Mutations in a minibinder against a cupin domain protein

The starting design was a 76-residue minibinder that laid its beta strands across the strands of its target, a cupin domain-containing protein from Pseudomonadota. None of these binders was made or assayed, and all structures and outcomes were computed.

Target sequence: MKTQHLLSLAILALAVFPGHALETALTEPEHAGLPHAFNAGWNGKQTCEVLFEDENTRVGRCIFPPGVGHEKHYHNPHFGYVLEGGTLSITDHSGKREVTTRAGGTWSTSTVTIHEAVNTGQTTTSYLIVELRTPQKNP

Starting binder sequence: MSKTIKDDRSDNFFFRTEIEEKTGKARIYKVTPDFDKDDPNEPYLMEVIIDKEKRLAYIKSIFKGKTTRAIIDLSK

Here is the predicted structure of the unmutated complex.
């Protein structure tokens, strides 16, 4: 199961990339140099607060007023729940897209994801992120 | 509104989400050769239950046989 990353790639075998959740982000072998989502911020200010953490699980709440975003960061596999809906511009390796969310909406990912986001709407958006700590695989 | 209850797997994980009008429930499973998606007693790594009326999230996580629970106040 142990693998090297992608430049990762140049080193050792890629991890097997299993099927993805509905909203899939690219899995990078190393998210080296990127902040974890709950450490990343915007213009030098934190945008997420950790609400709970144990050996297996980390829960955070992220809040983005209009025009505020989440600098490029990584997530471990996680489940998300929308607290306050809105419009986010999300950018990852595949490009830029807009996502409209509603309070009570959910999403999940089963792999490490890397992206950045900006609230492009007119109202504050926020969500709860329930994360599995420590990825199971070494790409 | 419901995101996917789903068979897409990364390595050892997948998510199964069920959403009721008043509550939502999601479980994260470790996929193994013995995994049975139809077993109501299938072991899981984490469960999140959202109580929209009380504005609470109940988080249960299971690691190395230990169960930990948290209650998150969604109104704050």
């Amino acid at each position: 199961m142990k693998t090297q990353h992608l430049l990762s790639l140049a080193i050792l075998a890629l991890a097997v990339f299993p099927g993805h959740a509905l909203e899939t982000a690219l899995t990078e072998p190393e998210h080296a140099g990127l902040p974890h989502a709950f450490n990343a911020g915007w213009n030098g200010k934190q945008t997420c607060e950790v609400l709970f953490e144990d050996e297996n699980t980390r829960v955070g709440r992220c809040i983005f007023p209009p025009g505020v975003g989440h600098e490029k960061h990584y997530h471990n596999p996680h489940f998300g729940y929308v607290l306050e809906g809105g419009t986010l511009s999300i950018t990852d390796h595949s490009g830029k897209r807009e996502v409209t969310t509603r309070a009570g909406g959910t999403w999940s990912t089963s792999t490490v994801t890397i992206h950045e986001a900006v609230n492009t709407g007119q109202t504050t958006t926020s969500y709860l992120i329930v994360e599995l700590r420590t990825p199971q695989k070494n790409p | 509104m419901s995101k996917t209850i789903k068979d897409d797997r990364s390595d050892n994980f997948f998510f199964r989400t069920e959403i009721e009008e008043k509550t939502g429930k999601a479980r994260i499973y470790k996929v193994t050769p013995d995994f049975d998606k139809d077993d109501p007693n299938e072991p899981y790594l984490m469960e999140v239950i959202i109580d929209k009326e009380k504005r609470l999230a109940y988080i249960k996580s299971i690691f190395k046989g230990k169960t930990t629970r948290a209650i998150i106040d969604l109104s704050k």

The middle of the interface was hydrophobic, with binder Ala26, Met46, Val48, Ile50 and Ile59 covering a patch that included target Val59, Phe79, Tyr81, Val130 and Leu132. On one side, binder Ser61 and Phe63 met the target's Asp54 to Asn56 loop. On another, binder Ser10, Phe13 and Phe15 lay around target Pro77 and Ser110. Each mutant was built from and compared with the parent sequence, meaning the best design up to that point.

1. Phe13Tyr, in strand 2, left the predicted chance of binding about the same. The phenylalanine had rested on target Pro77 and Leu132, whereas the tyrosine made a backbone hydrogen bond to target Asn138. The binder shifted and its Ser10 lost hold of target Ser110 and Thr111, so gains and losses may have cancelled. The mutation was not kept.

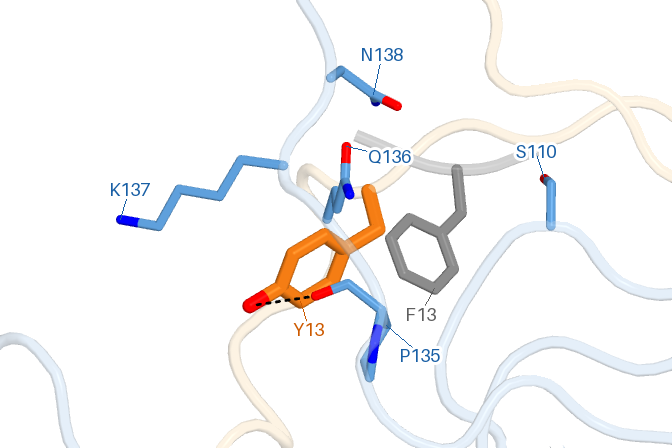
Phe13Tyr is shown with the old binder laid onto the new pose, the old side chain gray, the new one orange, and target residues including Lys137 and Asn138 blue. The close-ups each come from a single predicted structure, whose polar contacts are dashed; only those that persist from model to model count as bonds in the text.

2. Arg9Glu, in strand 1, made binding neither more nor less likely by the model and was set aside. The arginine had only grazed target Ser110, and in a shifted pose the glutamate only grazed target Lys137. Charge probably mattered little at so marginal a contact.

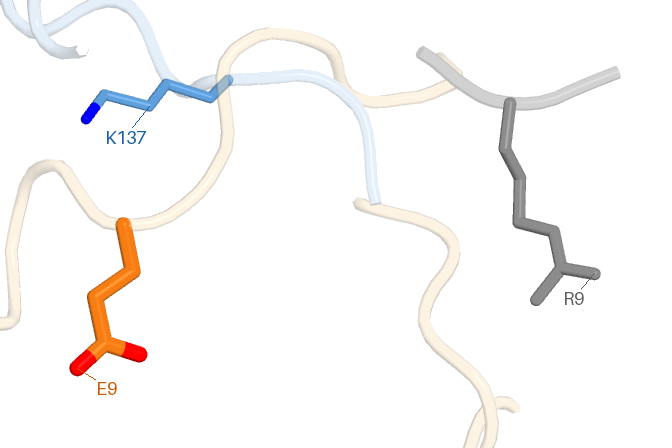
Arg9Glu is shown beside target Lys137.

3. With Asp8Ser, also in strand 1, the computed likelihood of binding hardly moved, and the parent sequence stayed. The aspartate had brushed target Ser110, while the serine found no lasting partner as the binder shifted. There was apparently little to lose here in this pose.

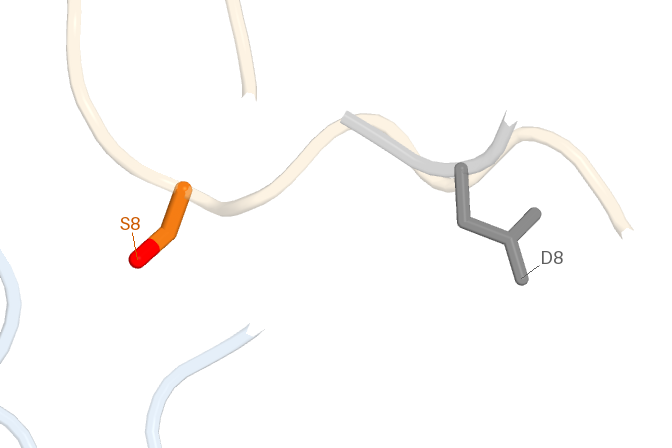
Asp8Ser is shown with no target residue near enough to draw.

4. Ser10Lys and Phe13Tyr together gave a mutant that was more likely to bind, by the model, and it became the parent sequence. Lys10 gave up the serine's hydrogen bond to the backbone of target Ser110, and the ring at position 13 moved from target Pro77 and Leu132 to Lys137. The repositioned binder also brought its Thr17 and Ile19 against target Phe79, and covering that aromatic ring may have helped. Since Phe13Tyr alone had been neutral, the gain seemed to need Lys10, by itself or with the tyrosine, although the lysine made no stable contact.

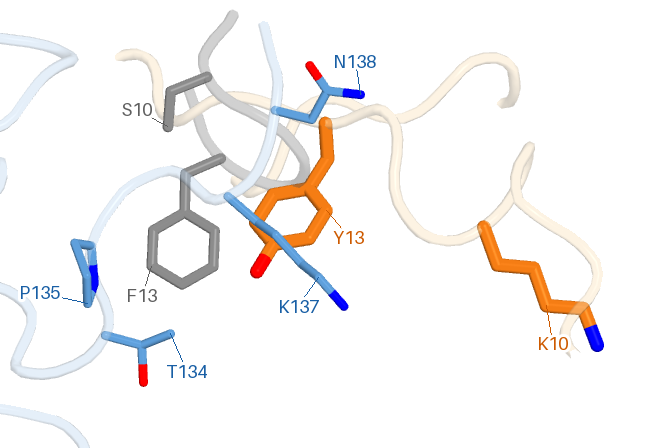
Ser10Lys and Phe13Tyr are shown with target Thr134, Pro135, Lys137 and Asn138.

5. Asn12Gln, in a binder loop, lowered the predicted likelihood of binding and was dropped. The asparagine had lightly touched target Asn138, but the longer glutamine held nothing steadily. The pose moved and binder Ile59 came off target Phe52, so the cost may have arisen away from the mutation.

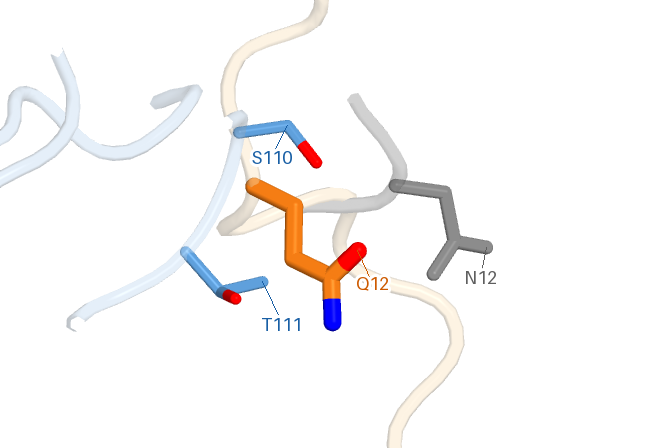
Asn12Gln is shown with target Ser110 and Thr111.

6. The model judged Met46Val, in strand 4, more likely to bind, and the mutation was carried forward. Methionine had reached target Thr57, Val130 and Leu132. Valine kept only Thr57, while binder Asn12 gained a contact with target Pro139. A compact, beta-branched residue favors a strand and has less flexibility to lose on binding, which may have outweighed its shorter reach.

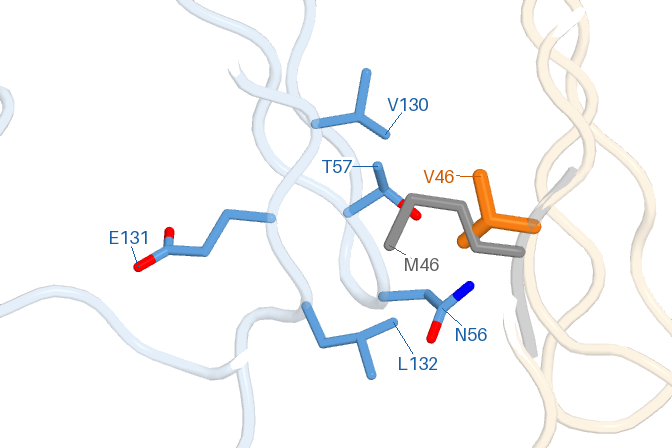
Met46Val is shown among target Thr57, Val130 and Leu132.

7. Ser61Tyr, in strand 5, was far less likely to bind by the model and was rejected. In the parent sequence, the serine had hydrogen-bonded to target Asp54, Asn56 and Thr57. The mutant could not be placed reliably on the target, so its contacts were unknown. A bulky ring probably could not fit where the small hydroxyl had nestled against the loop.

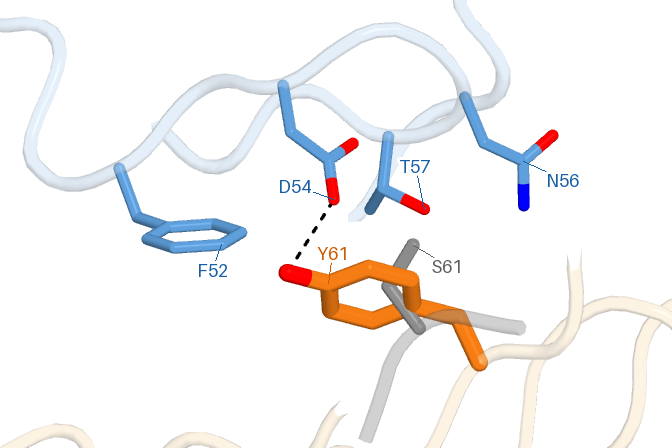
Ser61Tyr is shown with target Phe52, Asp54, Asn56 and Thr57.

8. Pairing Phe63Thr in strand 5 with Thr68Ile in strand 6 made predicted binding much less likely, and neither was kept. Thr63 hydrogen-bonded to target Glu55 and Asn56, where the ring had lain, but Ile68 lost the threonine's contact with target Phe52. The binder also shifted, losing contacts with the target's C-terminal end. The new hydrogen bonds evidently did not compensate, though the pair could not show which mutation did the harm.

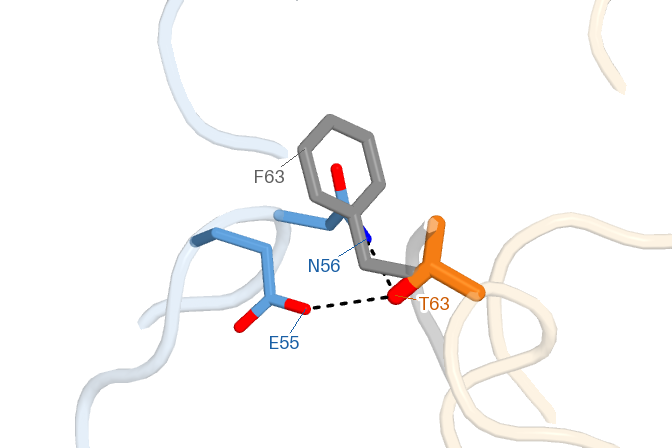
Phe63Thr is shown beside target Glu55 and Asn56.

9. Lys52Ile, in a loop, combined with Phe63Gly was about as likely to bind as the parent sequence, by the model, and was not adopted. Both residues at position 52 merely skimmed target Tyr81. Gly63 retained only a faint touch on target Asn56, while binder Ile28 and Ile72 gained contacts with target His78 and Val59, respectively. The ring at 63 thus looked dispensable, suggesting that its removal alone did not explain mutant 8.

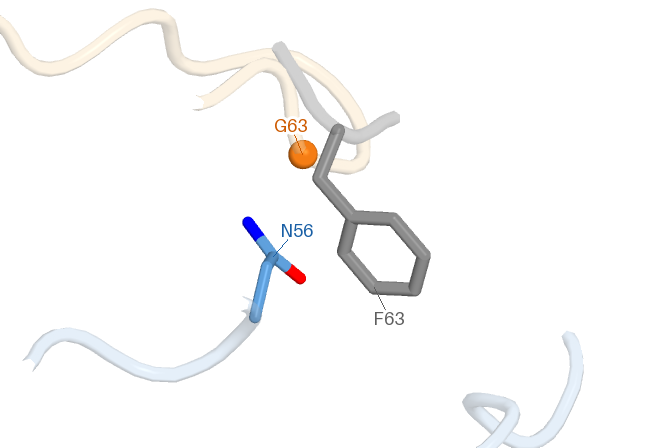
Phe63Gly is shown next to target Asn56.

10. Leu45Asn, in strand 4, sharply reduced the modelled chance of binding and was discarded. The leucine had leaned on target Leu132 and made a backbone hydrogen bond to target Asn56. In the altered pose, asparagine did neither and scarcely reached Asn56. The hydrophobic side chain may have held the backbone in place for that bond.

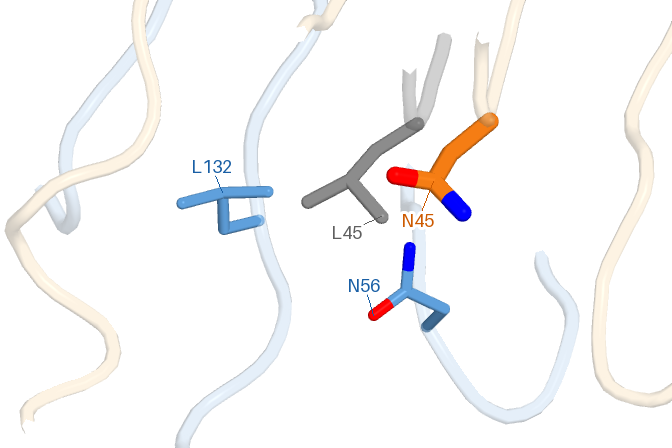
Leu45Asn is shown with target Asn56 and Leu132.

11. Lys66Arg, in strand 6, brought no real change in the predicted likelihood of binding, so the lysine stayed. It had lacked a steady partner, whereas arginine formed a salt bridge with target Glu55. Exposed ion pairs often add little because water competes for both charges, which may have applied here.

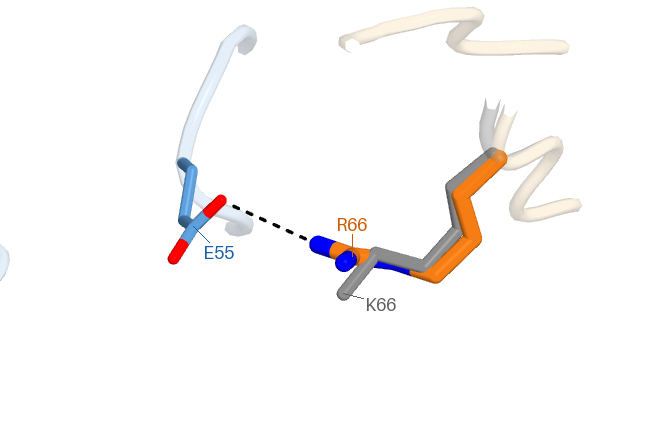
Lys66Arg is shown with target Glu55.

12. Tyr13Gln left the binder less likely to bind, according to the model, and tyrosine was retained. It had lain against target Gln136 and Lys137, with a hydrogen bond between its backbone and that of Lys137. Glutamine lost these contacts and the pose shifted. As phenylalanine and tyrosine had fared alike, an aromatic ring seemed to be the useful feature.

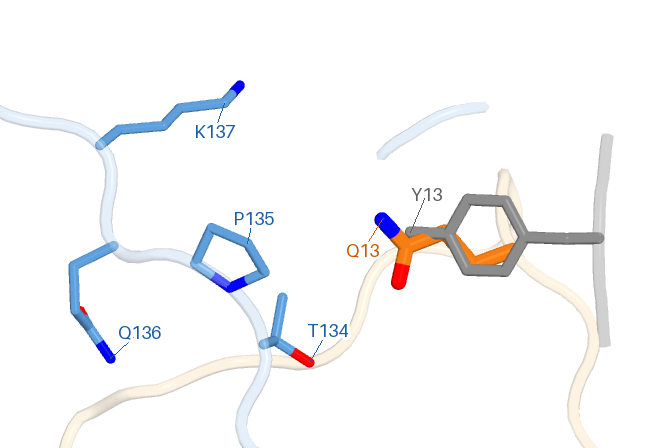
Tyr13Gln is shown alongside target Thr134, Pro135, Gln136 and Lys137.

13. Gly24Ile, in strand 3, raised the computed likelihood of binding and entered the parent sequence. Glycine had made no stable contact, but isoleucine settled against target Tyr81 and Thr106, plausibly extending the hydrophobic interface. The binder moved, giving up contacts with target Lys137 and Pro139 while its Lys6 and Asp8 formed hydrogen bonds to target Thr106 and Thr109, respectively. This closer seating of strand 1 may also have contributed.

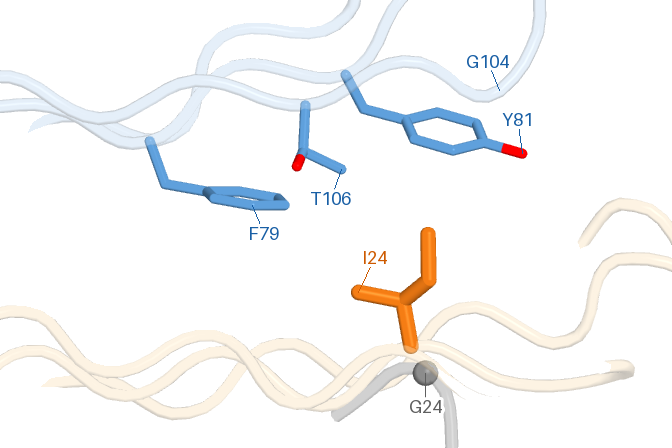
Gly24Ile is shown with target Phe79, Tyr81, Gly104 and Thr106.

14. Val46Ala was, by the model, no more or less likely to bind, and valine remained. The contact with target Thr57 dwindled to a light touch. Since alanine served about as well, the earlier gain here probably owed more to removing methionine's bulk than to beta branching.

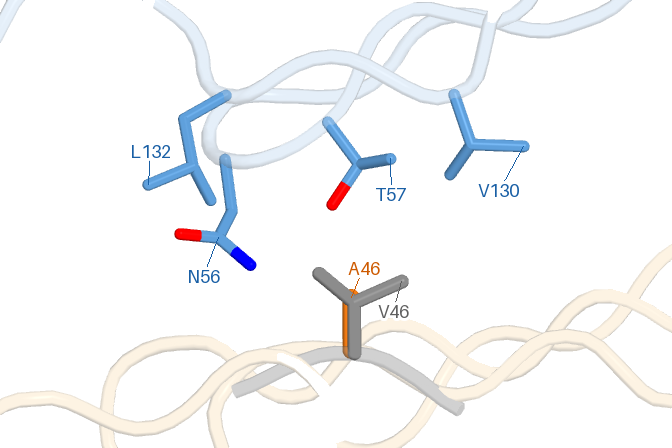
Val46Ala is shown with target Asn56, Thr57, Val130 and Leu132.

15. The predicted chance of binding held steady with Lys10His, which was not taken up. Lys10 by now rested on target Ser110 and Thr111 and made a backbone hydrogen bond to Ser110. Histidine reproduced all of this, consistent with contacts that depended little on which side chain was present.

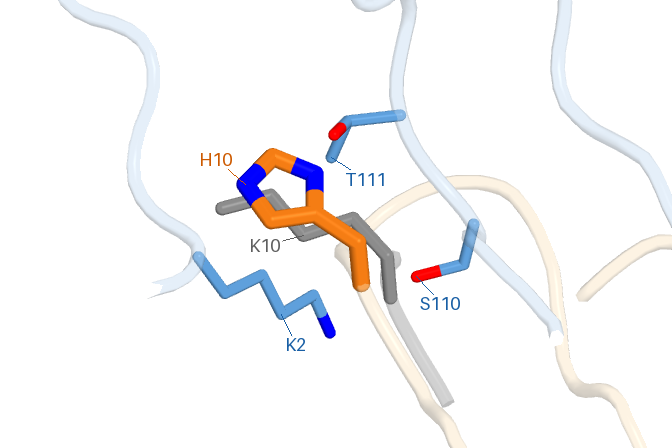
Lys10His is shown with target Lys2, Ser110 and Thr111.

16. Ile28Phe in strand 3 and Ile50Val in strand 4 left modelled binding about equally likely, and the parent sequence stood. The larger Phe28 added target Phe79 and Val130 to the existing contact with Leu132, while the smaller Val50 kept target Tyr81 but lost Phe79. Hydrophobic cover seemed to have been redistributed with little net gain.

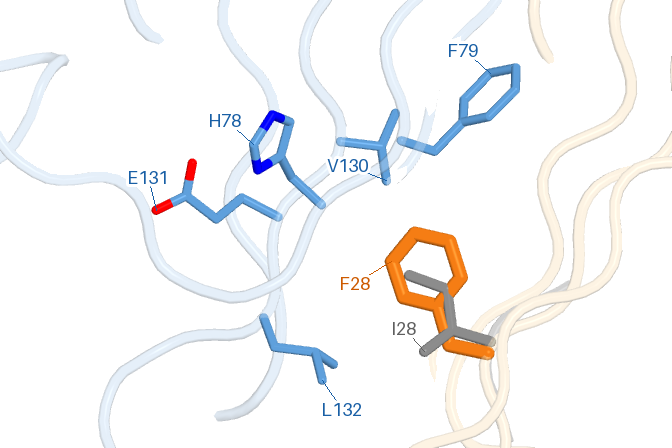
Ile28Phe is shown among target Phe79, Val130 and Leu132.

17. A mutant carrying Phe15Ile, in strand 2, and Phe63Tyr roughly matched the parent sequence in predicted likelihood of binding and did not replace it. Ile15 kept target His78, Ser108 and Ser110 but no longer reached Pro77 or Thr109. Tyr63 lay on target Glu55 and Asn56 as phenylalanine had. New contacts elsewhere, including binder Ile24 with target Phe79, may have offset the losses.

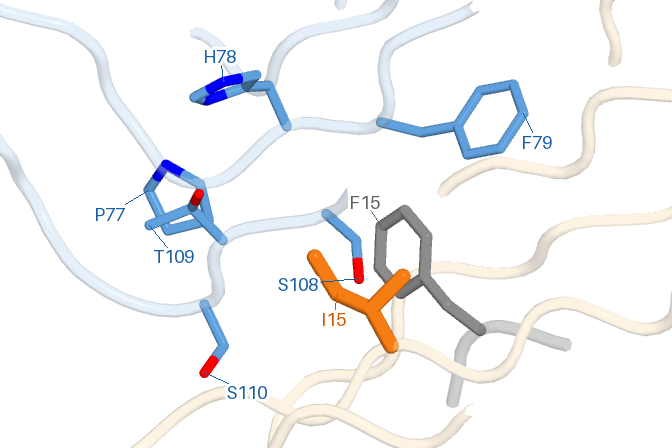
Phe15Ile is shown with target Pro77, His78, Ser108, Thr109 and Ser110.

18. Arg9Met made no appreciable difference to the computed chance of binding and was left out. Methionine, like arginine, only brushed target Ser110. As with glutamate earlier, the position appeared too peripheral for its chemistry to matter.

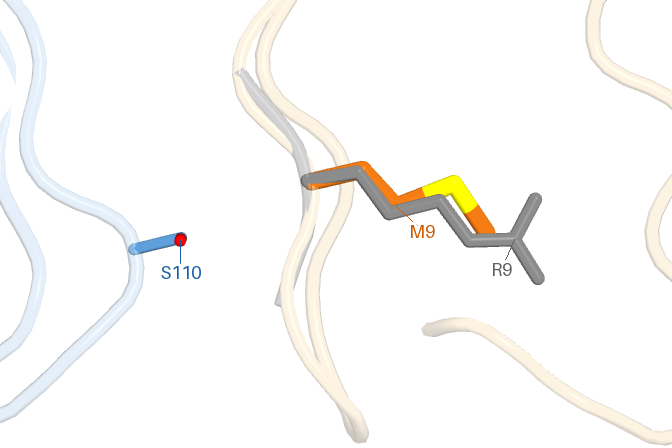
Arg9Met is shown near target Ser110.

19. With Arg9Glu and Phe63Gly together, the model found binding about as likely as before, and neither was carried forward. Position 9 still just grazed target Ser110, and glycine kept only slight contact with target Glu55 and Asn56. Binder Leu45 and Ile62 also lost their backbone hydrogen bonds to Asn56, and the contacts did not explain why that cost so little.

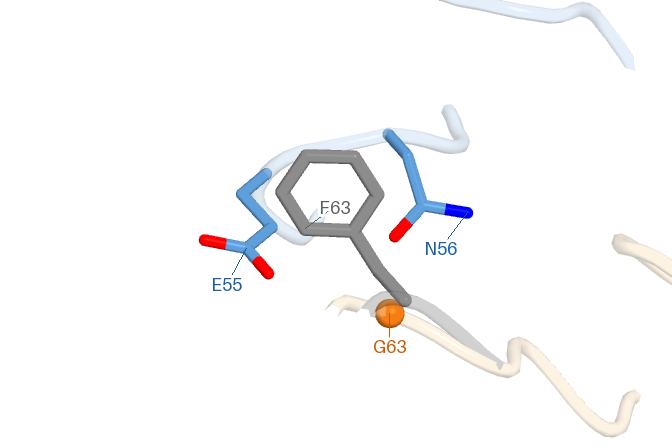
Phe63Gly is shown with target Glu55 and Asn56.

The best design overall was mutant 13, which carried Ser10Lys, Phe13Tyr, Gly24Ile and Met46Val. By the model, it was far more likely to bind than the starting design, and its interface was predicted with confidence.

Final binder sequence: MSKTIKDDRKDNYFFRTEIEEKTIKARIYKVTPDFDKDDPNEPYLVEVIIDKEKRLAYIKSIFKGKTTRAIIDLSK

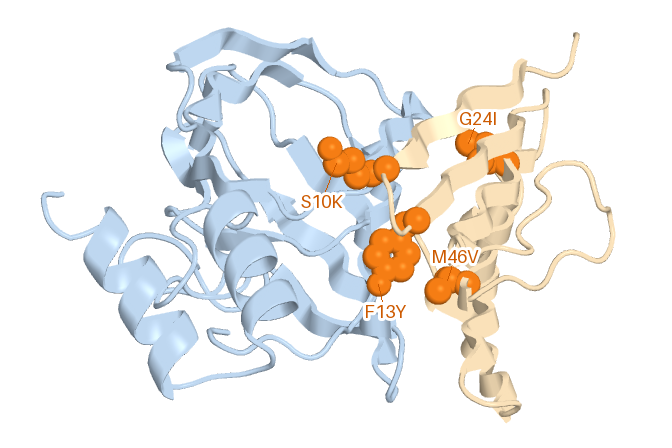
The whole final complex is shown with the target pale blue, the binder pale orange, and the side chains that differ from the start as orange spheres.

Against this target, the predictions favored a broad hydrophobic face of well-sized side chains. Binder Ile24, Ala26, Val48 and Ile50 covered the region around target Phe79 and Tyr81, and binder Ile28 and Leu45 met target Leu132. Binder Ile59, Thr68, Ala70 and Ile72 covered the area around target Phe52 and Val59. The clearest preferences were for a hydrophobic side chain over glycine at binder position 24, leucine over asparagine at 45, and something small, valine or alanine, at 46.

Around that face, the predictions favored an aromatic ring at binder position 13 and a small hydrogen-bonding serine at 61, against the target's Asp54 to Asn56 loop. Binder position 9 tolerated varied chemistry, position 63 could do without its ring, and a salt bridge from 66 added nothing evident. The changes to avoid, by the model, were bulk at 61, a polar replacement at 45 and the combination of Phe63Thr with Thr68Ile, followed by glutamine at 12 or 13.